# Nanobody variants against a bacterial reactive intermediate/imine deaminase

The target is a bacterial reactive intermediate/imine deaminase.

Target sequence: MKKLIHTDHAPKALGPYSQAVLDGDTLFLSGQIGIEAETGKFVEGGVEAQTHRVLKNIAAVLEAAAMGMENIVKTTIYLASMEDFQKVNEIYSRYFVKNPPARATVEVARLPLGALVEIEAIARK

Starting nanobody, numbered sequentially along the chain: EVQLVESGGRLVRTGGSLRLSCAASGFTDEIVLSGWFRQAPGKEREVVAAIDTLLELTWHADFVKGRFTISRDNAKNTVYLQMNSLKPEDTAVYYCAANTEVLYLRSREAYDYWGQGTQVTVSS

All structures here are computed, so every effect on binding is a prediction rather than a measurement.

## 1. Leu57→Pro and Leu105→Asp

Leu57→Pro and Leu105→Asp, applied to the starting nanobody, yield a far looser predicted binder. Originally, Leu57 in CDR2 only grazes target Ala59, and Leu105 in CDR3 only grazes target Glu63. The variant cannot be placed reliably on the target. Proline may distort its loop, or aspartate may repel Glu63.

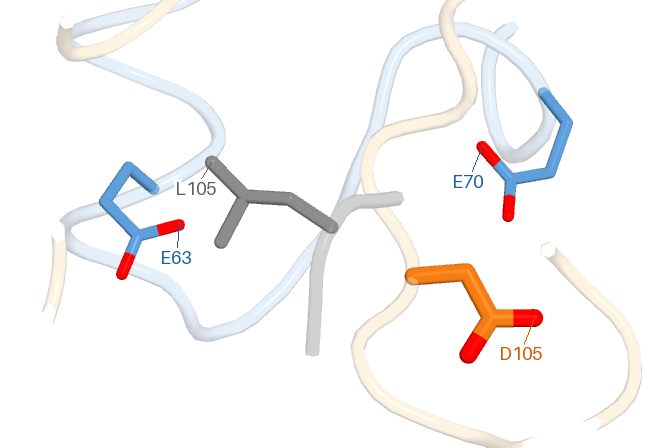
Leu105→Asp is overlaid on the earlier pose near target Glu63 and Glu70, with the old side chain gray, the new one orange and target residues blue. In every panel, a dashed line is a polar contact in that particular model; the text follows the consensus of the predictions, so the two can differ.

## 2. Leu54→Ile, Glu56→Asp and Arg106→Ile

The variant with Leu54→Ile, Glu56→Asp and Arg106→Ile is predicted to bind far less tightly than the start. Beforehand, Leu54 rests against target Arg94 and Tyr95, while Glu56 and Arg106 form salt bridges with target Lys56 and Glu63, respectively. No dependable complex emerges. Isoleucine cannot replace arginine's charge, and the shorter aspartate may fall short of its partner.

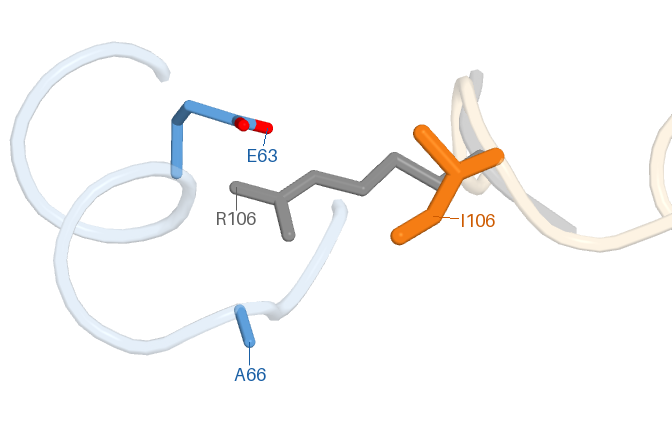
Arg106→Ile is overlaid on the earlier pose beside target Glu63 and Ala66.

## 3. Glu101→Tyr and Leu105→Met

Were the binder to take on Glu101→Tyr and Leu105→Met, the expected result would be improved binding. In CDR3, Glu101 lies against target Val97 and Lys98, whereas tyrosine contacts Val97 alone. Met105, like leucine, only brushes target Glu63. An aromatic ring may suit the nonpolar valine, but the contacts do not clearly explain the gain. Both mutations are carried forward.

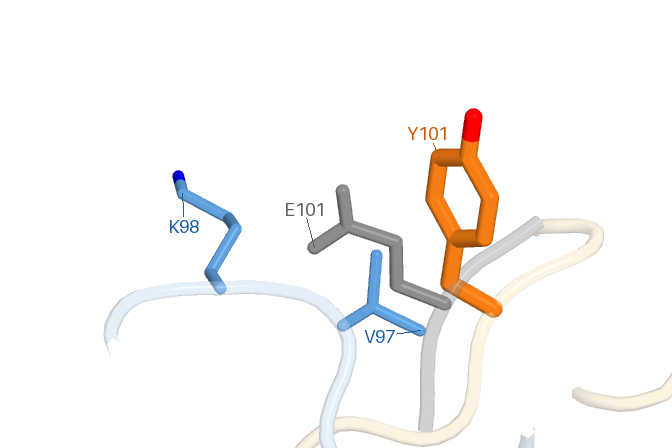
Glu101→Tyr is shown with target Val97 and Lys98.

## 4. Leu55→Ala and Tyr104→Leu

Predicted affinity following Leu55→Ala and Tyr104→Leu turns out far lower than that of the best design so far. Binder Leu55 sits against target Ala59 and Tyr95, whereas alanine scarcely reaches the surface. Leu104 keeps the backbone hydrogen bond to target Glu70 but loses tyrosine's hydrogen bond to the target Ala66 backbone and its contact with Gly68. Reduced packing at either site may be responsible, despite a new contact between binder Trp59 and target Glu63.

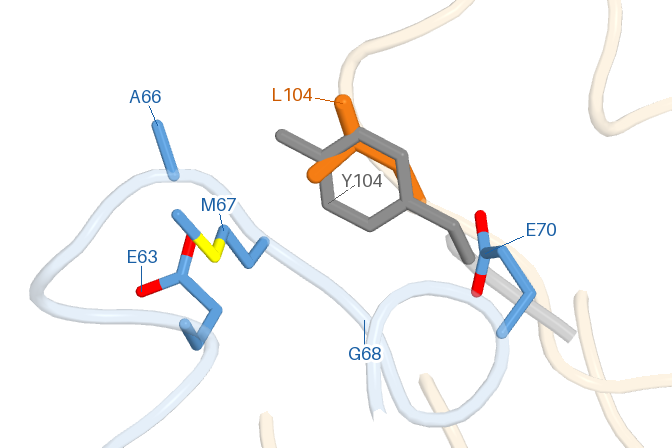
Tyr104→Leu is shown with target Glu63, Ala66, Met67, Gly68 and Glu70.

## 5. Tyr101→Phe and Tyr104→Leu

Tyr101→Phe and Tyr104→Leu, applied to the best design so far, yield a much looser predicted binder. Both remove a hydroxyl, one beside target Val97 and the other where tyrosine hydrogen-bonds to target Ala66. The variant's placement is uncertain, but the recurrence of Leu104 casts suspicion on that mutation.

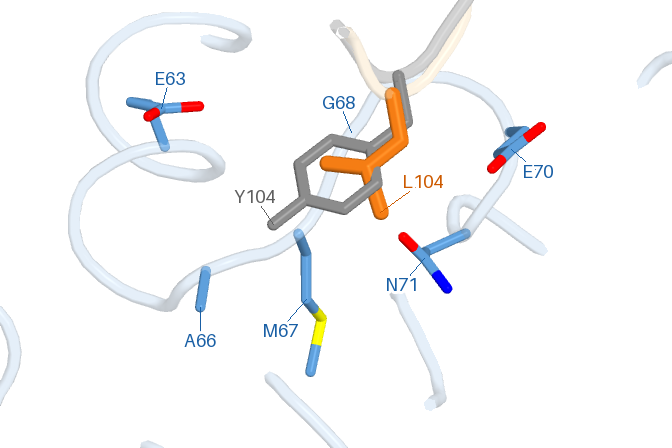
Tyr104→Leu appears among target Ala66, Met67, Gly68, Glu70 and Asn71.

## 6. Tyr101→Lys and Arg106→Tyr

The Tyr101→Lys and Arg106→Tyr variant is modelled as binding far less tightly than the best design so far. In that design, Arg106 pairs with the charge of target Glu63, hydrogen-bonds to its backbone and touches Ala66. The variant has no convincing binding geometry. Tyrosine cannot form the salt bridge, and Lys101 may be unwelcome near target Val97 and the positive Lys98.

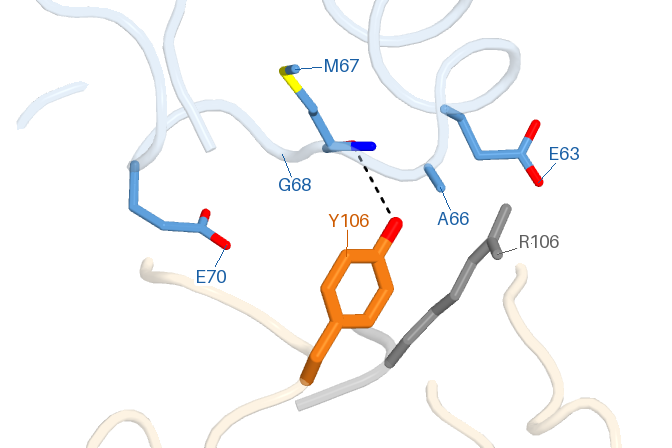
Arg106→Tyr is shown with target Glu63, Ala66 and their neighbours.

## 7. Tyr101→Gly and Tyr104→Asn

Were the binder to adopt Tyr101→Gly and Tyr104→Asn, the predicted result would be a large loss of binding. The two rings cover target Val97 and the target loop from Ala66 to Gly68, and no trustworthy arrangement is found without them. Lost packing surface and added flexibility from glycine are plausible causes.

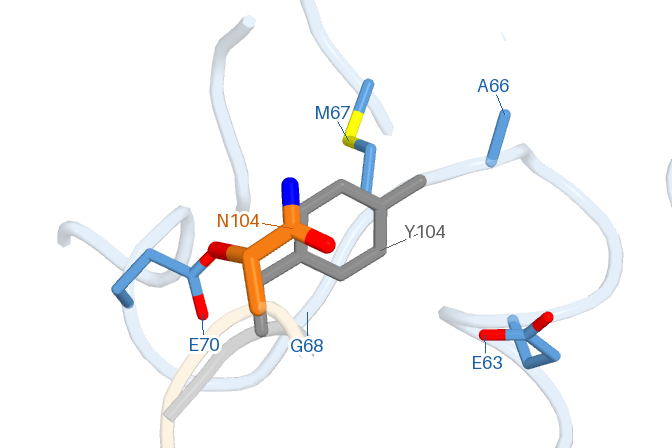
Tyr104→Asn is shown with target Ala66, Met67, Gly68 and Glu70.

## 8. Leu55→Trp and Leu57→Ile

Computed affinity following Leu55→Trp and Leu57→Ile turns out much lower. In the best design so far, binder Leu55 meets target Ala59 and Tyr95, and Leu57 meets target Ala59 and Ala60. The new contacts cannot be assigned with confidence. Tryptophan may be too bulky against these helices, and isoleucine's branching may also fit poorly.

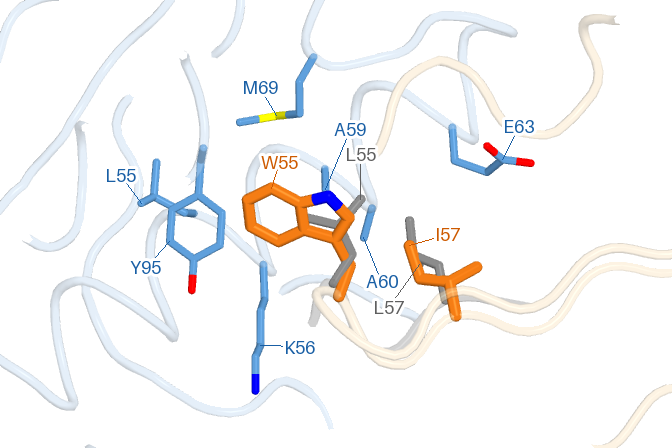
Binder mutations Leu55→Trp and Leu57→Ile appear with target Lys56, Ala59, Ala60 and Tyr95.

## 9. Leu55→Tyr, Leu57→Phe and Arg106→Tyr

Together, Leu55→Tyr, Leu57→Phe and Arg106→Tyr yield a far looser predicted binder. Rings replace both leucines around target Ala59, and the arginine that pairs with target Glu63 is removed. The complex is too uncertain to interpret, although crowding at binder position 55 and the missing charge would both fit earlier trials.

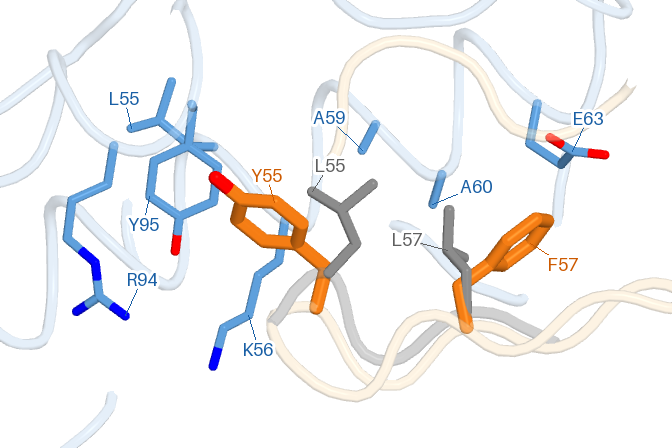
Leu55→Tyr and Leu57→Phe are overlaid on the earlier pose near target Ala59, Ala60 and Tyr95.

## 10. Leu54→Val and Glu56→Tyr

The Leu54→Val and Glu56→Tyr variant is expected to bind much less tightly than the best design so far. There, Leu54 contacts target Tyr95, and Glu56 forms salt bridges with target Arg53 and Lys56. No reliable placement results. Valine may be too short, and tyrosine offers no negative charge to this basic patch.

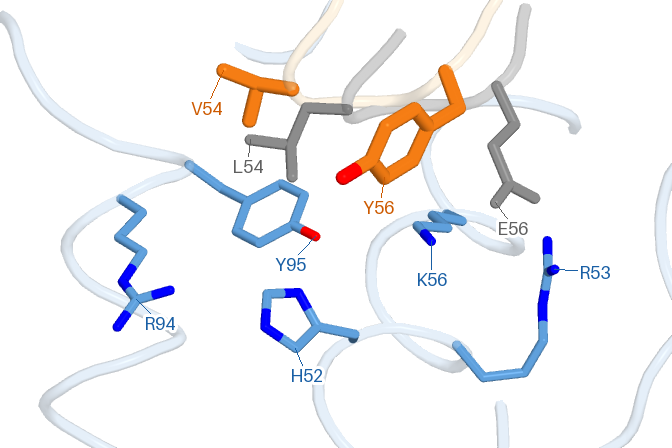
Leu54→Val and Glu56→Tyr are shown with target Arg53, Lys56, Arg94 and Tyr95.

## 11. Leu57→Trp, Leu103→Arg and Tyr104→Arg

Were the binder to take on Leu57→Trp, Leu103→Arg and Tyr104→Arg, the predicted result would be a large improvement in binding. Trp57 retains contact with target Ala59 and Ala60 and extends to Glu63. Arg103 lies against target Glu70, as leucine does, and adds a salt bridge to it. Arg104 gives up the hydrogen bond to target Ala66 and contact with Gly68, but forms a salt bridge with Glu63.

Elsewhere, binder Leu55 gains contact with target Lys56, while Glu56 loses its packing there and its bridge to target Arg53. Binder Arg106 loses its hydrogen bond to the Glu63 backbone. Better charge matching and broader packing probably outweigh these losses, though no single mutation can be credited. All three are carried forward.

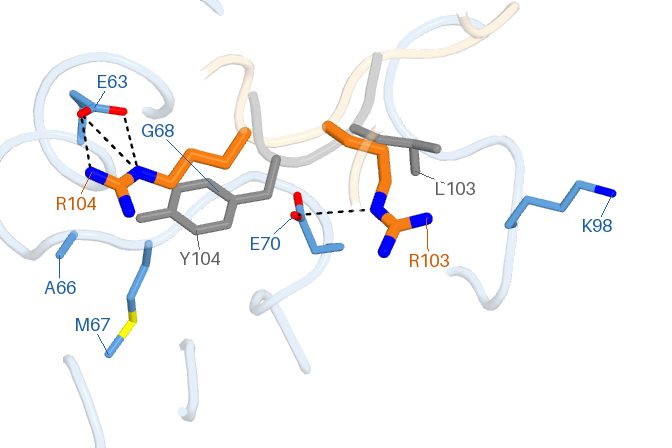
Tyr104→Arg and Leu103→Arg are shown with target Glu63, Ala66, Met67 and Glu70.

## 12. Leu55→Phe and Tyr101→Asn

Modelled affinity following Leu55→Phe and Tyr101→Asn turns out far lower. In the best design so far, binder Leu55 nestles among target Lys56, Ala59 and Tyr95, and Tyr101 covers target Val97 and Lys98. The variant's position is unresolved. A ring may again overfill the leucine site, while asparagine offers less surface than tyrosine.

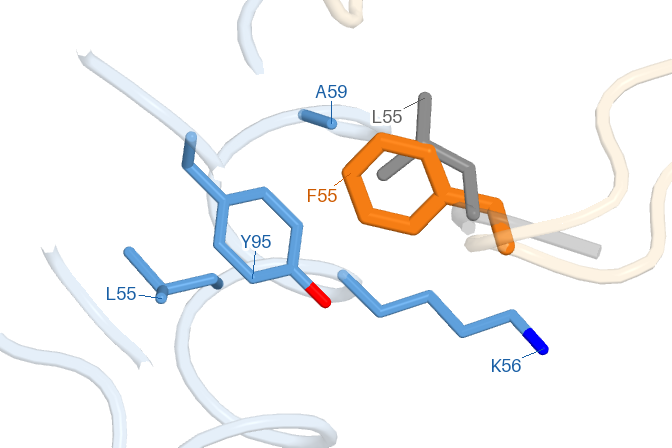
Binder mutation Leu55→Phe is shown with target Leu55, Lys56, Ala59 and Tyr95.

## 13. Val102→Pro and Arg104→Tyr

Val102→Pro and Arg104→Tyr, applied to the best design so far, yield a tighter predicted binder. Valine contacts target Met69, whereas proline meets target Tyr95. The restored Tyr104 trades the salt bridge with target Glu63 for packing against it, and binder Glu56 again leans on target Lys56. Proline may steady CDR3, but its effect is not isolated. Both mutations are carried forward.

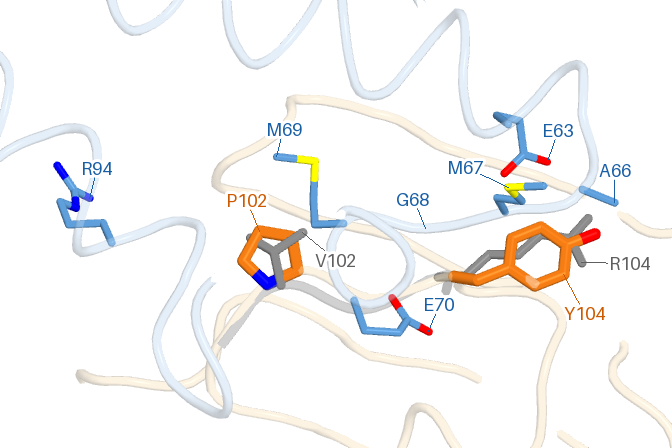
Arg104→Tyr and Val102→Pro appear with target Glu63, Ala66, Met67, Met69 and Glu70.

## 14. Leu55→Tyr and Tyr104→Leu

The Leu55→Tyr and Tyr104→Leu variant is predicted to bind far less tightly than the best design so far. It enlarges the side chain facing target Lys56, Ala59 and Tyr95 and shrinks the one facing target Glu63, Ala66 and Met67. No credible complex is obtained. Both mutations accompany earlier losses, so either could be responsible.

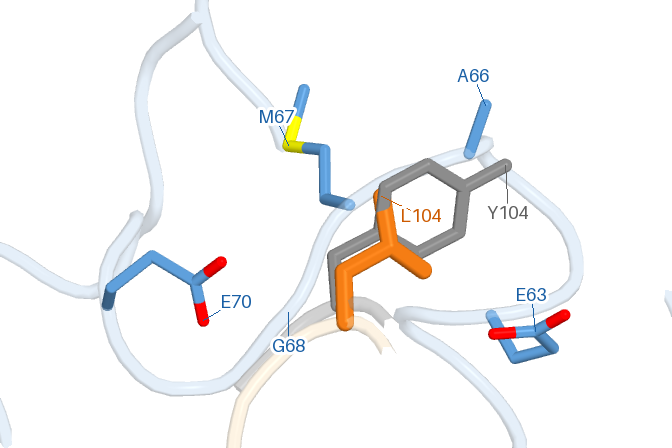
Tyr104→Leu is shown beside target Glu63, Ala66, Met67 and Glu70.

## 15. Arg103→Met and Tyr104→Leu

Were the binder to adopt Arg103→Met and Tyr104→Leu, the expected result would be a large loss of binding. Methionine still touches target Glu70 but cannot keep the salt bridge. Leucine retains target Ala66, Met67 and the backbone hydrogen bond to Glu70, yet no longer reaches Glu63. Weaker engagement of these two glutamates is a likely explanation.

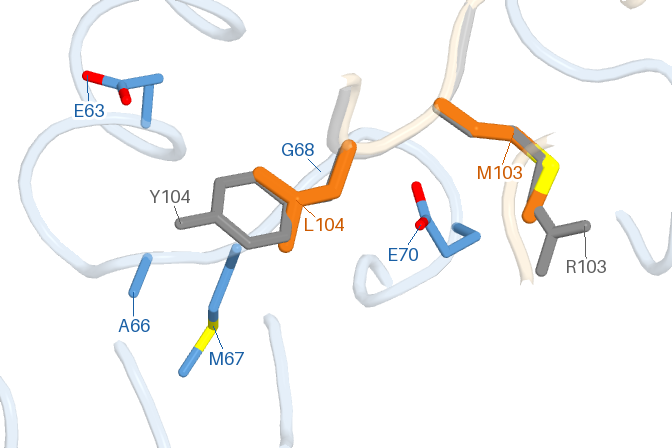
Tyr104→Leu and Arg103→Met are shown with target Glu63, Ala66, Met67 and Glu70.

## 16. Glu56→Tyr and Tyr104→Trp

Predicted affinity following Glu56→Tyr and Tyr104→Trp turns out much lower. Tyr56 makes only glancing contact with target Lys56, where glutamate packs and forms a salt bridge. Trp104 hydrogen-bonds to target Glu63 and covers Ala66 through Gly68, and binder Glu30 gains a salt bridge with target Arg94. The lost charge pair seems the likelier cause, although a cost from tryptophan cannot be excluded.

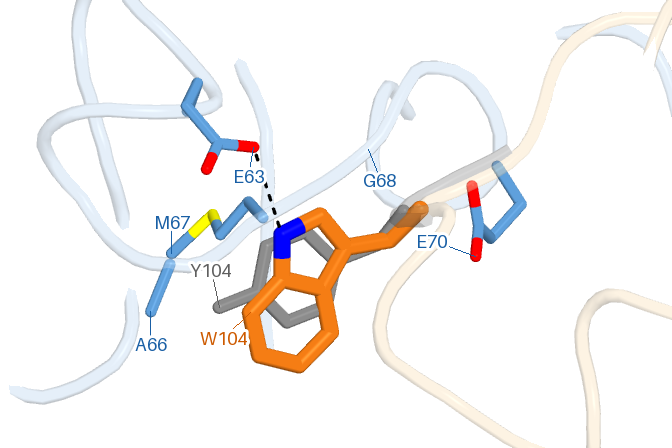
Tyr104→Trp is shown with target Glu63, Ala66, Met67, Gly68 and Glu70.

## 17. Trp57→His and Pro102→Ile

Trp57→His and Pro102→Ile, applied to the best design so far, yield a looser predicted binder. Tryptophan spans target His9, Ala60 and Glu63, while histidine keeps only Glu63, adding a hydrogen bond to it. Ile102 touches target Met69 as well as Tyr95, and binder Glu56 loses its packing against target Lys56. The smaller ring or the loss of proline's rigidity may outweigh the added contacts.

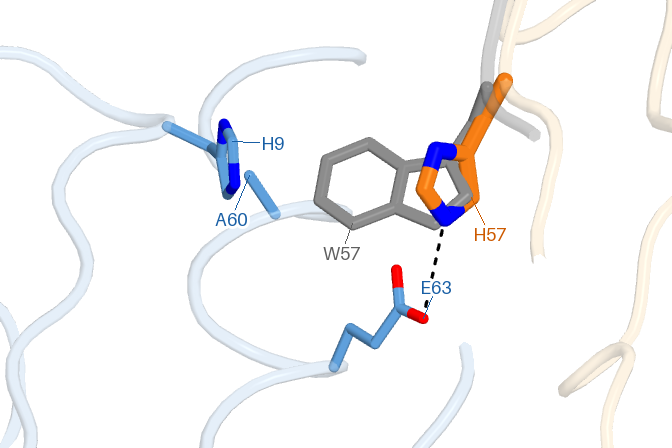
Trp57→His is shown with target His9, Ala60 and Glu63.

## The best design and what the target favors

The best design overall comes from trial 13: EVQLVESGGRLVRTGGSLRLSCAASGFTDEIVLSGWFRQAPGKEREVVAAIDTLLEWTWHADFVKGRFTISRDNAKNTVYLQMNSLKPEDTAVYYCAANTYPRYMRSREAYDYWGQGTQVTVSS

It carries Leu57→Trp, Glu101→Tyr, Val102→Pro, Leu103→Arg and Leu105→Met. Its interface is modelled with confidence, and it is predicted to bind far better than the start.

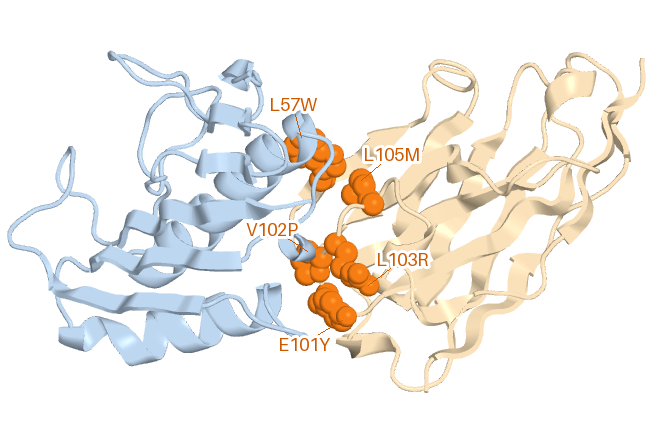
The final complex shows the target in pale blue and the binder in pale orange, with side chains that differ from the start as orange spheres.

Because every trial combines mutations, preferences at single positions are inferred. In CDR2, the predictions favor leucines at 54 and 55 around target Tyr95, glutamate at 56 opposite target Lys56, and a broad ring at 57 over target His9, Ala60 and Glu63.

In CDR3, they favor tyrosine at 101 against target Val97 and Lys98, proline at 102 against target Tyr95, and arginines at 103 and 106 paired with target Glu70 and Glu63. Position 104 suits tyrosine or arginine, both long enough to reach target Glu63 while covering Ala66 and Met67, with the binder backbone hydrogen-bonded to Glu70.

The predictions disfavor binders with alanine or an aromatic ring at 55, leucine or asparagine at 104, or uncharged replacements for Glu56, Arg103 or Arg106.